Our target is a solute-binding protein family 3/N-terminal domain-containing protein from Alphaproteobacteria.

Here is its sequence: MIPEGPIVFAYLDEPPFCWPAAGGTAQGCDVELVTAALEALGIIEFEQRLTTFAELLPGLASGRWTMTTPLFVTAERQKLVDFSQPVWALADGLLVRSADRERLTGYRAVASTATRLVVVGGQVQEQAGLAAGIAAERVIRVATQEEAVATVRNGDADAYASVAMAHRGYLARQPDDKLAVVTVAADEGSPAAGAFAFGKQHAALRERFDGALTGLIGSLWHRAMMARHGFPAGEY

And here is the starting nanobody, numbered sequentially like the target: QVQLQESGGGLVQPGGSLRLSCAASGTPISTLLLGWYRQAPGKERELVASISLSDKTKYAESVEGRFTISRDNVKNTLYLQMNSLKPEDTAMYYCRDKFRNSWGQGTQVTVSS

Here is the predicted structure of the unmutated complex.
Amino acid sequence: MIPEGPIVFAYLDEPPFCWPAAGGTAQGCDVELVTAALEALGIIEFEQRLTTFAELLPGLASGRWTMTTPLFVTAERQKLVDFSQPVWALADGLLVRSADRERLTGYRAVASTATRLVVVGGQVQEQAGLAAGIAAERVIRVATQEEAVATVRNGDADAYASVAMAHRGYLARQPDDKLAVVTVAADEGSPAAGAFAFGKQHAALRERFDGALTGLIGSLWHRAMMARHGFPAGEY
Amino acid sequence: QVQLQESGGGLVQPGGSLRLSCAASGTPISTLLLGWYRQAPGKERELVASISLSDKTKYAESVEGRFTISRDNVKNTLYLQMNSLKPEDTAMYYCRDKFRNSWGQGTQVTVSS
């Protein structure tokens, strides 16, 4: 059963996935995909709300929003929310100062040096760093991508862990040749699947949304759209 | 960048017909998520008709059965065929790409006796 009220889509400022744009309409590859999928269901209008990563799951639980931009699927999160089918699988990367790009090649390189990792609190990369042996006192937590990048730029941290494409998206929007992206090798973590998350009370909507996604993911339109946002073929 | 240019508006009598065109440039129209919107004086813009990537269409209740949205990928143009026009259809008509939130400049339709 489709909700009686407007669908509310929560998103983050994290290019190339999503960001707020002039005119109040969100943009990004995840926004285009959700818009196309909802249109295929005959849902022409939906509300878009900018938020932070920490608020995504609480907002689903409280009913502040119907669905969110994709999150990494984890067993713990599956207990709390209803995930769509996966829409991408992406490798981690480190954003580092350019001088460090050959030394800070992954989580183990950070762990084996006297360097500091910054993460957006609650994202899966926090635990990836700790599991690789980075001491807890060398992990800095911030609320947003912009804060994390600033922390590397100003020298308070040495590496920012996220998905590599988030780093590339940031630098495409705000070029800075003093920063570099290092893709983390698969032996330090396989690419994880990302999927849209729904409040569990919206399982019927999620099921229909999956039907729409099946017709969209992998299509010529989808591949062209992802390429336009900088995703190499076969790497999502 | 995507540019959208509407045409085909004008003055028409009640019961008459018009065909609006929206020419797209900068990208193939098949990559856009397009719709027609209108704004009457003193009112907010409202959706008139939309067409999905798979050519599924949707219409406002006030125009259903009278208006037909379509697109021509060869001419890179979106159309709105408007039949049985009423004075209430008087408005500025806009086409929009929902992916980029890009709007045309609009074309005026005036239905008066």

Every structure and binding effect we discuss is computed, not measured.

We begin with Phe99Tyr/Asn101Gln, in the binder's CDR3. Once these mutations are in the sequence, predicted affinity is far lower. Phe99 originally rests against the target's Glu32, Ala36 and Trp221, while Asn101 hydrogen-bonds to target Thr25. The variant has no reliable pose, so we can only suspect that the added hydroxyl or longer amide fits poorly. The start remains our working design.

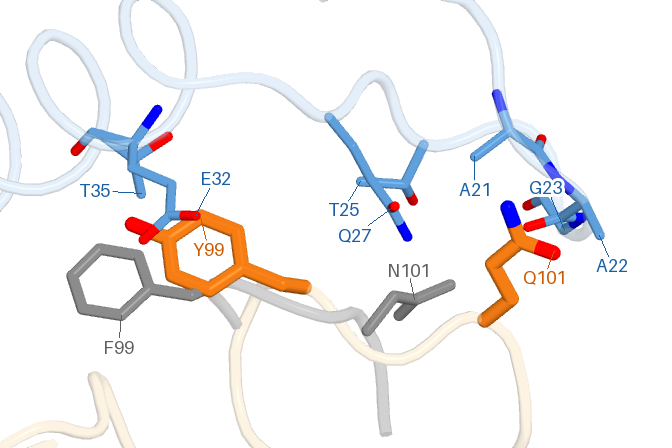
Phe99Tyr/Asn101Gln overlaid on the earlier pose near target Thr25, Glu32 and Thr35, with old side chains gray, new ones orange and target residues blue. Each close-up shows one of several predicted models, with close polar atoms joined by dashes; the discussion ignores those that don't recur across predictions.

Next, Leu53Gly/Asn101Trp raises a flag: a possible large loss of affinity. Leu53, in CDR2, lies against target Trp221, and glycine leaves no side chain to cover that ring. Tryptophan also replaces a small hydrogen-bonding amide with bulk. Either could matter, but the model cannot place this variant with confidence.

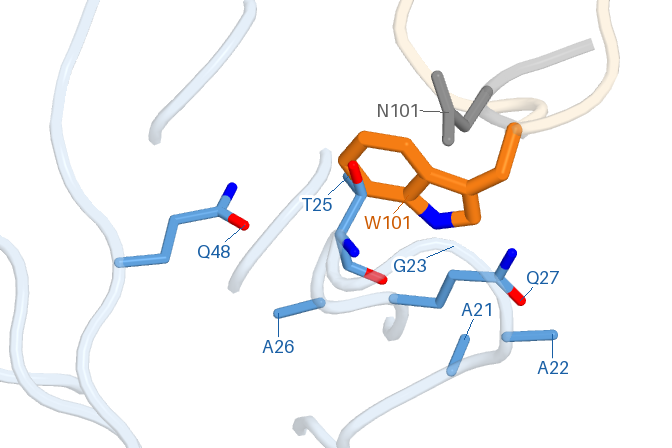
Asn101Trp overlaid on the earlier pose, near target Thr25, Ala26 and Gln27.

In terms of predicted binding, Lys98Met/Phe99Asp is a long step backward from the working design. Lys98, in CDR3, forms a salt bridge with target Glu39 and a hydrogen bond to the backbone of target Ile44. Methionine's side chain can do neither, and aspartate would bring negative charge near target Glu32. These are inferences, since no dependable pose emerges.

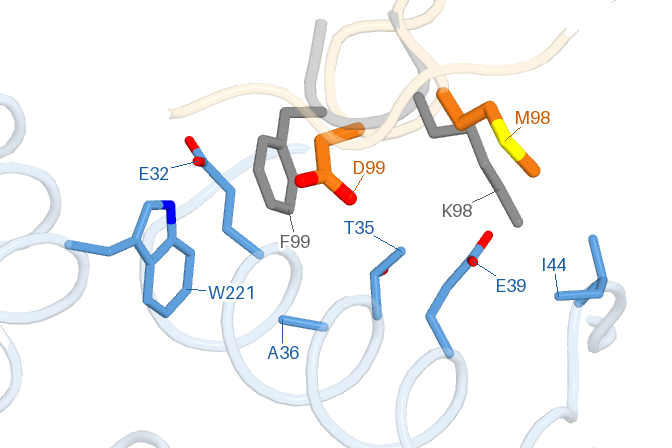
Lys98Met/Phe99Asp overlaid on the earlier pose, with target Glu32, Glu39, Ile44 and Trp221.

For Ser52Lys/Phe99Arg, the prediction reads as a steep decline. Ser52, in CDR2, only grazes target Glu39. Positive charges might seem suited to the target's Glu39 and Glu32, yet the pose becomes uncertain. Perhaps charge cannot substitute for the packing of Phe99's ring.

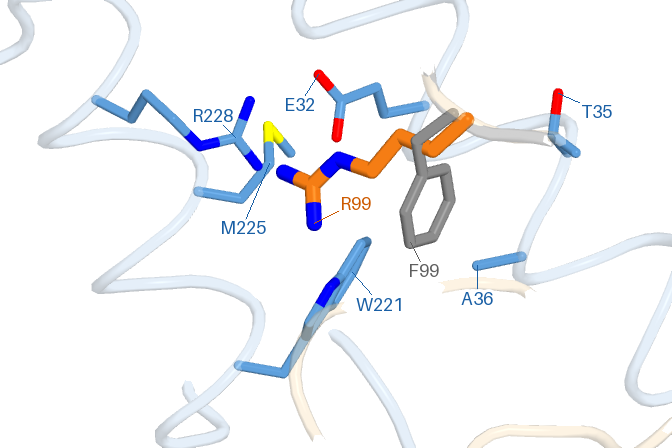
Phe99Arg overlaid on the earlier pose, with target Glu32, Trp221 and Arg228.

With Leu33Val/Lys98Ile in place, affinity is expected to be much lower. Leu33, in CDR1, sits against the target's Thr35 and Glu39. Valine has less reach, and isoleucine gives up Lys98's salt bridge. Both are plausible costs, though we have no trustworthy structure to check.

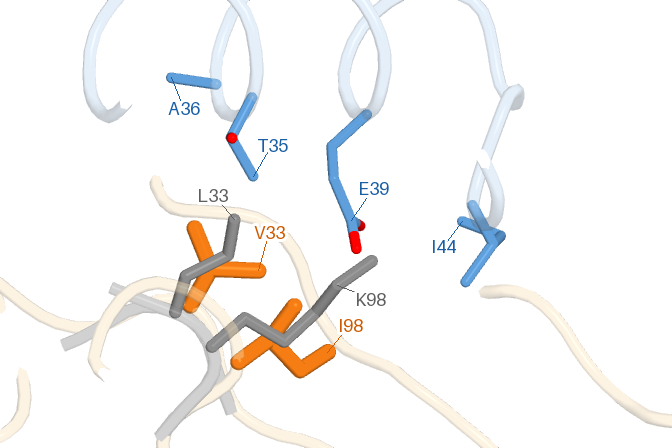
Leu33Val/Lys98Ile overlaid on the earlier pose, with target Thr35, Ala36, Glu39 and Ile44.

The following round, Leu33Arg/Ser50Thr, is flagged for a possible large drop in affinity. Ser50, in CDR2, just brushes target Glu39 and Ile44, and threonine adds a methyl group there. Arginine could in principle pair with Glu39, but no convincing pose appears. Position 33 may need a hydrophobic side chain.

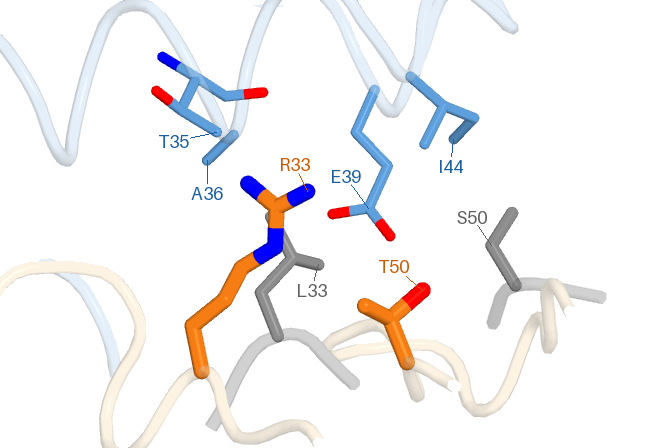
Leu33Arg/Ser50Thr beside target Thr35, Ala36, Glu39 and Ile44.

As for binding, Leu33Ala/Phe99Ser is modelled as a major setback. Both mutations shrink side chains that lie along the target helix running through Glu32 to Glu39. The placement is unresolved, and lost hydrophobic packing is a reasonable guess at why.

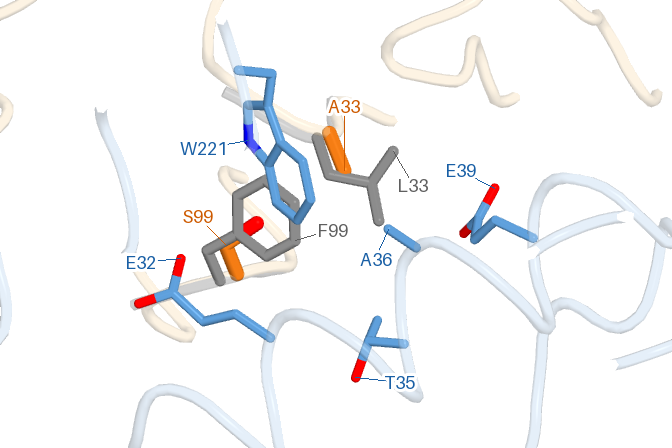
Leu33Ala/Phe99Ser overlaid on the earlier pose, with target Glu32, Ala36, Glu39 and Trp221.

The computed verdict on Lys56Glu/Phe99Asp is a sharp decline. Lys56, in CDR2, makes only glancing contact with target Ala40. The pair removes a ring and makes the binder more negative opposite a helix bearing two glutamates. Repulsion is plausible, but the pose is too uncertain to show it.

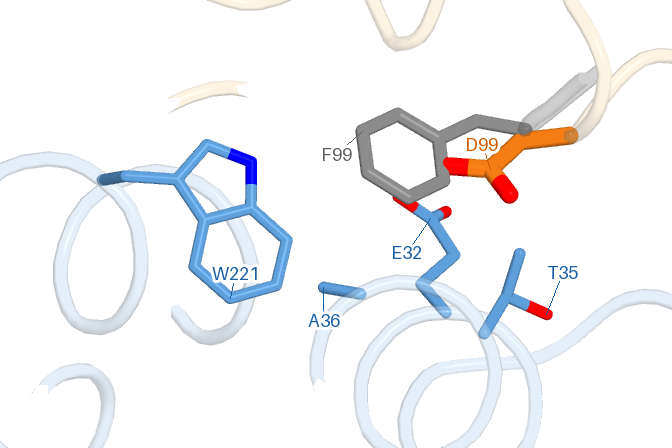
Phe99Asp overlaid on the earlier pose, with target Glu32, Thr35, Ala36 and Trp221.

Once Thr31Val/Ser50Arg is introduced, predicted affinity is lower. Thr31, in CDR1, skims target Trp221, and valine trades its hydroxyl for a methyl. Arginine may be too large for the space by target Glu39 and Ile44. The original contacts are too light to explain much, and the new pose is unreliable.

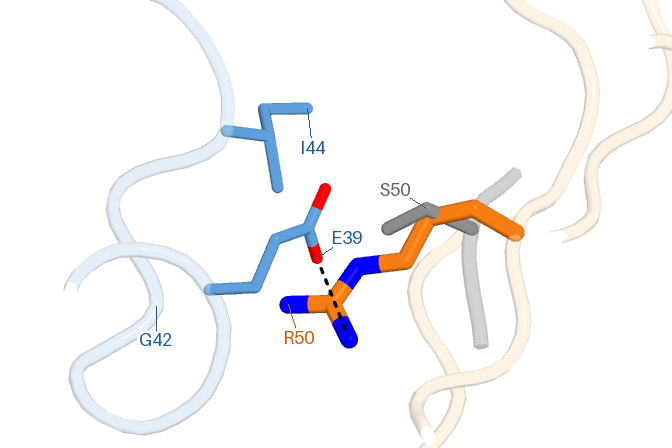
Ser50Arg beside target Glu39, Gly42 and Ile44.

Lys58Ser/Phe99Met carries a flag for a possible large affinity loss. Lys58, in CDR2, hydrogen-bonds to the backbone of target Gly42 and leans on target Ile44, probably beyond serine's reach. Methionine stays hydrophobic but lacks a flat ring. With no secure pose, we cannot divide the blame, and the working design is still the start.

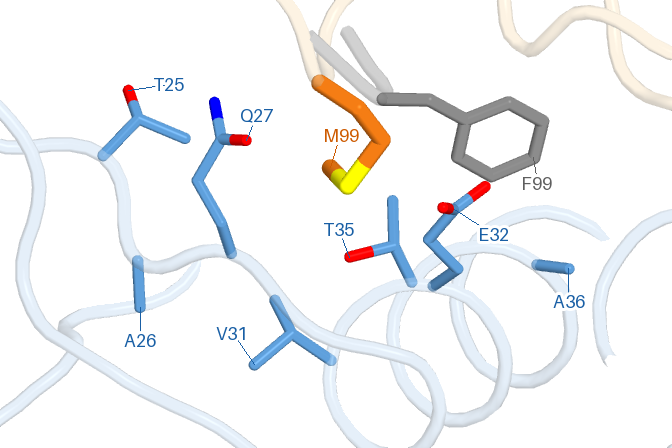
Phe99Met near target Val31, Glu32, Thr35 and Ala36.

In terms of predicted binding, Ser50Asn/Asn101His is a large improvement. Asn50 packs against target Ile44, which serine hardly reached, and His101 hydrogen-bonds to target Gln27 instead of Thr25. Other contacts shift too. The binder's Leu33 moves from target Thr35 and Glu39 to Ala36 and Trp221, its Thr31 gains target Ala224, and its framework Leu47 leaves target Ile44. This suggests a better seating of the whole binder, though neither mutation can take sole credit. We carry both forward.

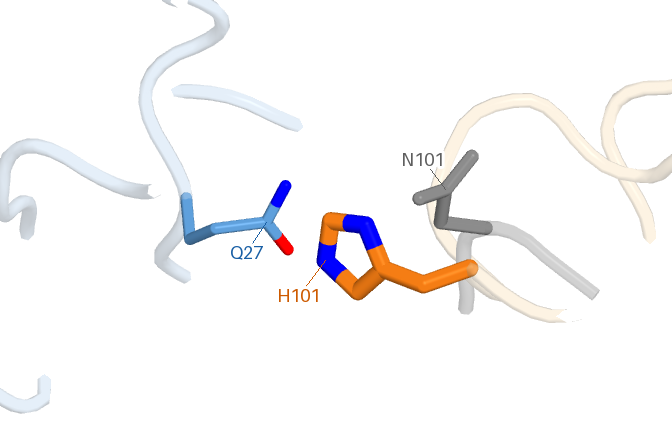
Asn101His with target Gln27, the old binder overlaid on the new pose.

For Ser30Tyr/Leu53Ile, the prediction reads as a gain over that working design. In CDR1, Ser30 scarcely meets target Leu220 and Trp221, whereas Tyr30 rests on Leu220. Ile53 keeps the contact with target Trp221 and adds Leu216. Fuller coverage of this hydrophobic helix face probably explains the gain, and both mutations join the working design.

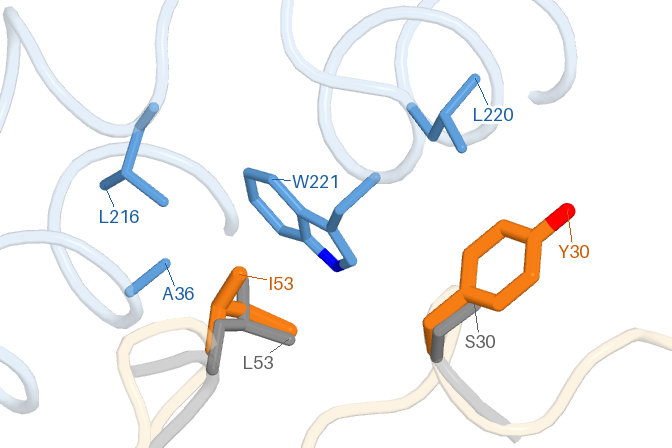
Ser30Tyr/Leu53Ile with target Ala36, Leu216, Leu220 and Trp221.

With Tyr30Asn/Ser54Leu in the sequence, affinity is expected to be higher. In CDR2, Ser54 only grazes target Ala40, but Leu54 nestles against the target's Ala40, Ala212, Gly215 and Leu216, a nonpolar patch spanning two helices. Asn30 largely lets go of target Leu220, which the binder's Pro28 and Thr31 now cover. The leucine is the likelier contributor, but it is not tested alone. We keep both.

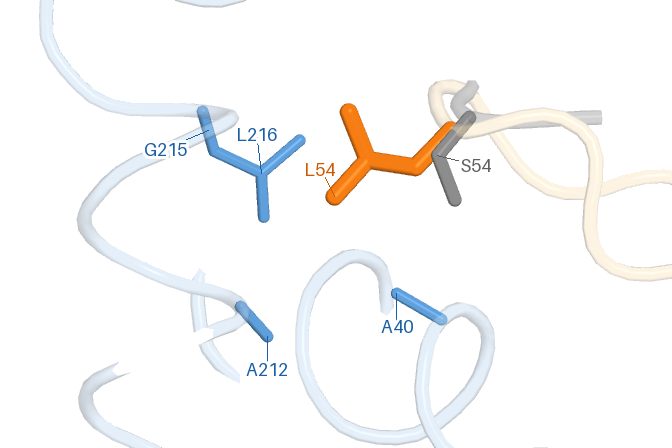
Ser54Leu among target Ala40, Ala212, Gly215 and Leu216.

Ser52Gly/Lys56Arg is flagged for a possible loss of affinity. By now Ser52 packs against target Glu39 and Ala40, while glycine retains only a faint touch on Glu39. Arg56 meets target Ala40 and Gly42 just as lysine does. The binder also loses Pro28's contact with target Leu220 and a hydrogen bond that Asn50 has formed with target Glu39. Serine may help hold the loop in place, and we keep neither mutation.

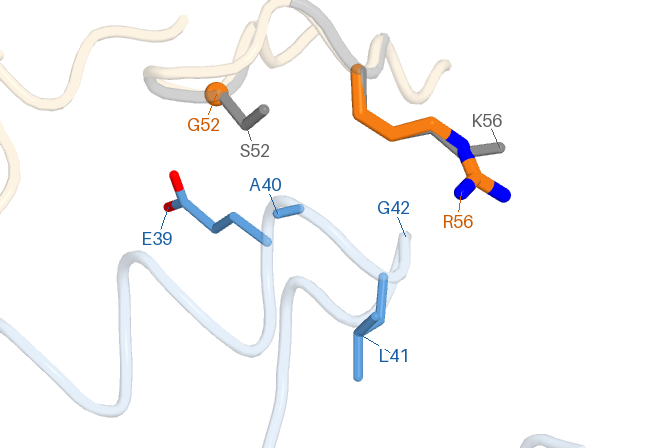
Ser52Gly/Lys56Arg with target Glu39, Ala40, Leu41 and Gly42.

The best design is therefore Ser30Asn/Ser50Asn/Leu53Ile/Ser54Leu/Asn101His, with a confidently modelled interface and predicted binding far better than the start.

Its sequence is: QVQLQESGGGLVQPGGSLRLSCAASGTPINTLLLGWYRQAPGKERELVANISILDKTKYAESVEGRFTISRDNVKNTLYLQMNSLKPEDTAMYYCRDKFRHSWGQGTQVTVSS

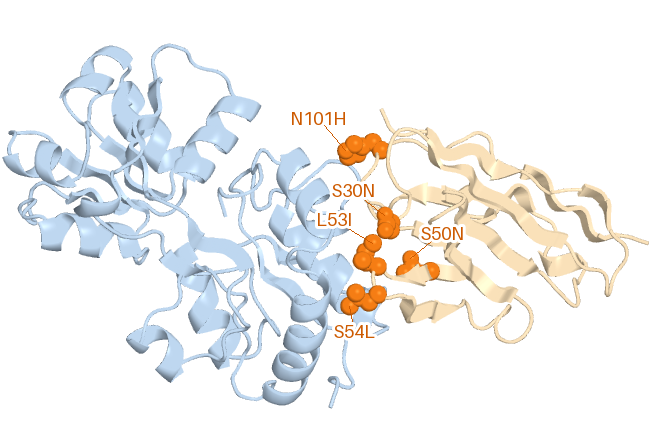
The final complex, with target in pale blue, binder in pale orange and side chains that differ from the start as orange spheres.

So what does this target want? The predictions favor hydrophobic coverage of its helices: binder Leu33 on target Ala36 and Trp221, Ile53 on Leu216 and Trp221, and Leu54 in the patch between Ala40 and Leu216. The binder's Pro28 and Thr31 cover target Leu220, and its aromatic Phe99 ends up against target Val31, Glu32 and Thr35.

They also favor polar partners for target Glu39: a salt bridge from binder Lys98, a hydrogen bond from Asn50, and small Ser52 alongside. The binder's Lys56 and Lys58 lie against the target's Gly42 and Ile44, respectively. His101 arrives with a large predicted gain, but has no clear contact in the final model.

Because mutations come in pairs, the cautions are provisional. The predictions argue against shrinking or charging binder Leu33, replacing Phe99, removing Lys98's charge, putting arginine at position 50, or cutting positions 52 and 53 down to glycine.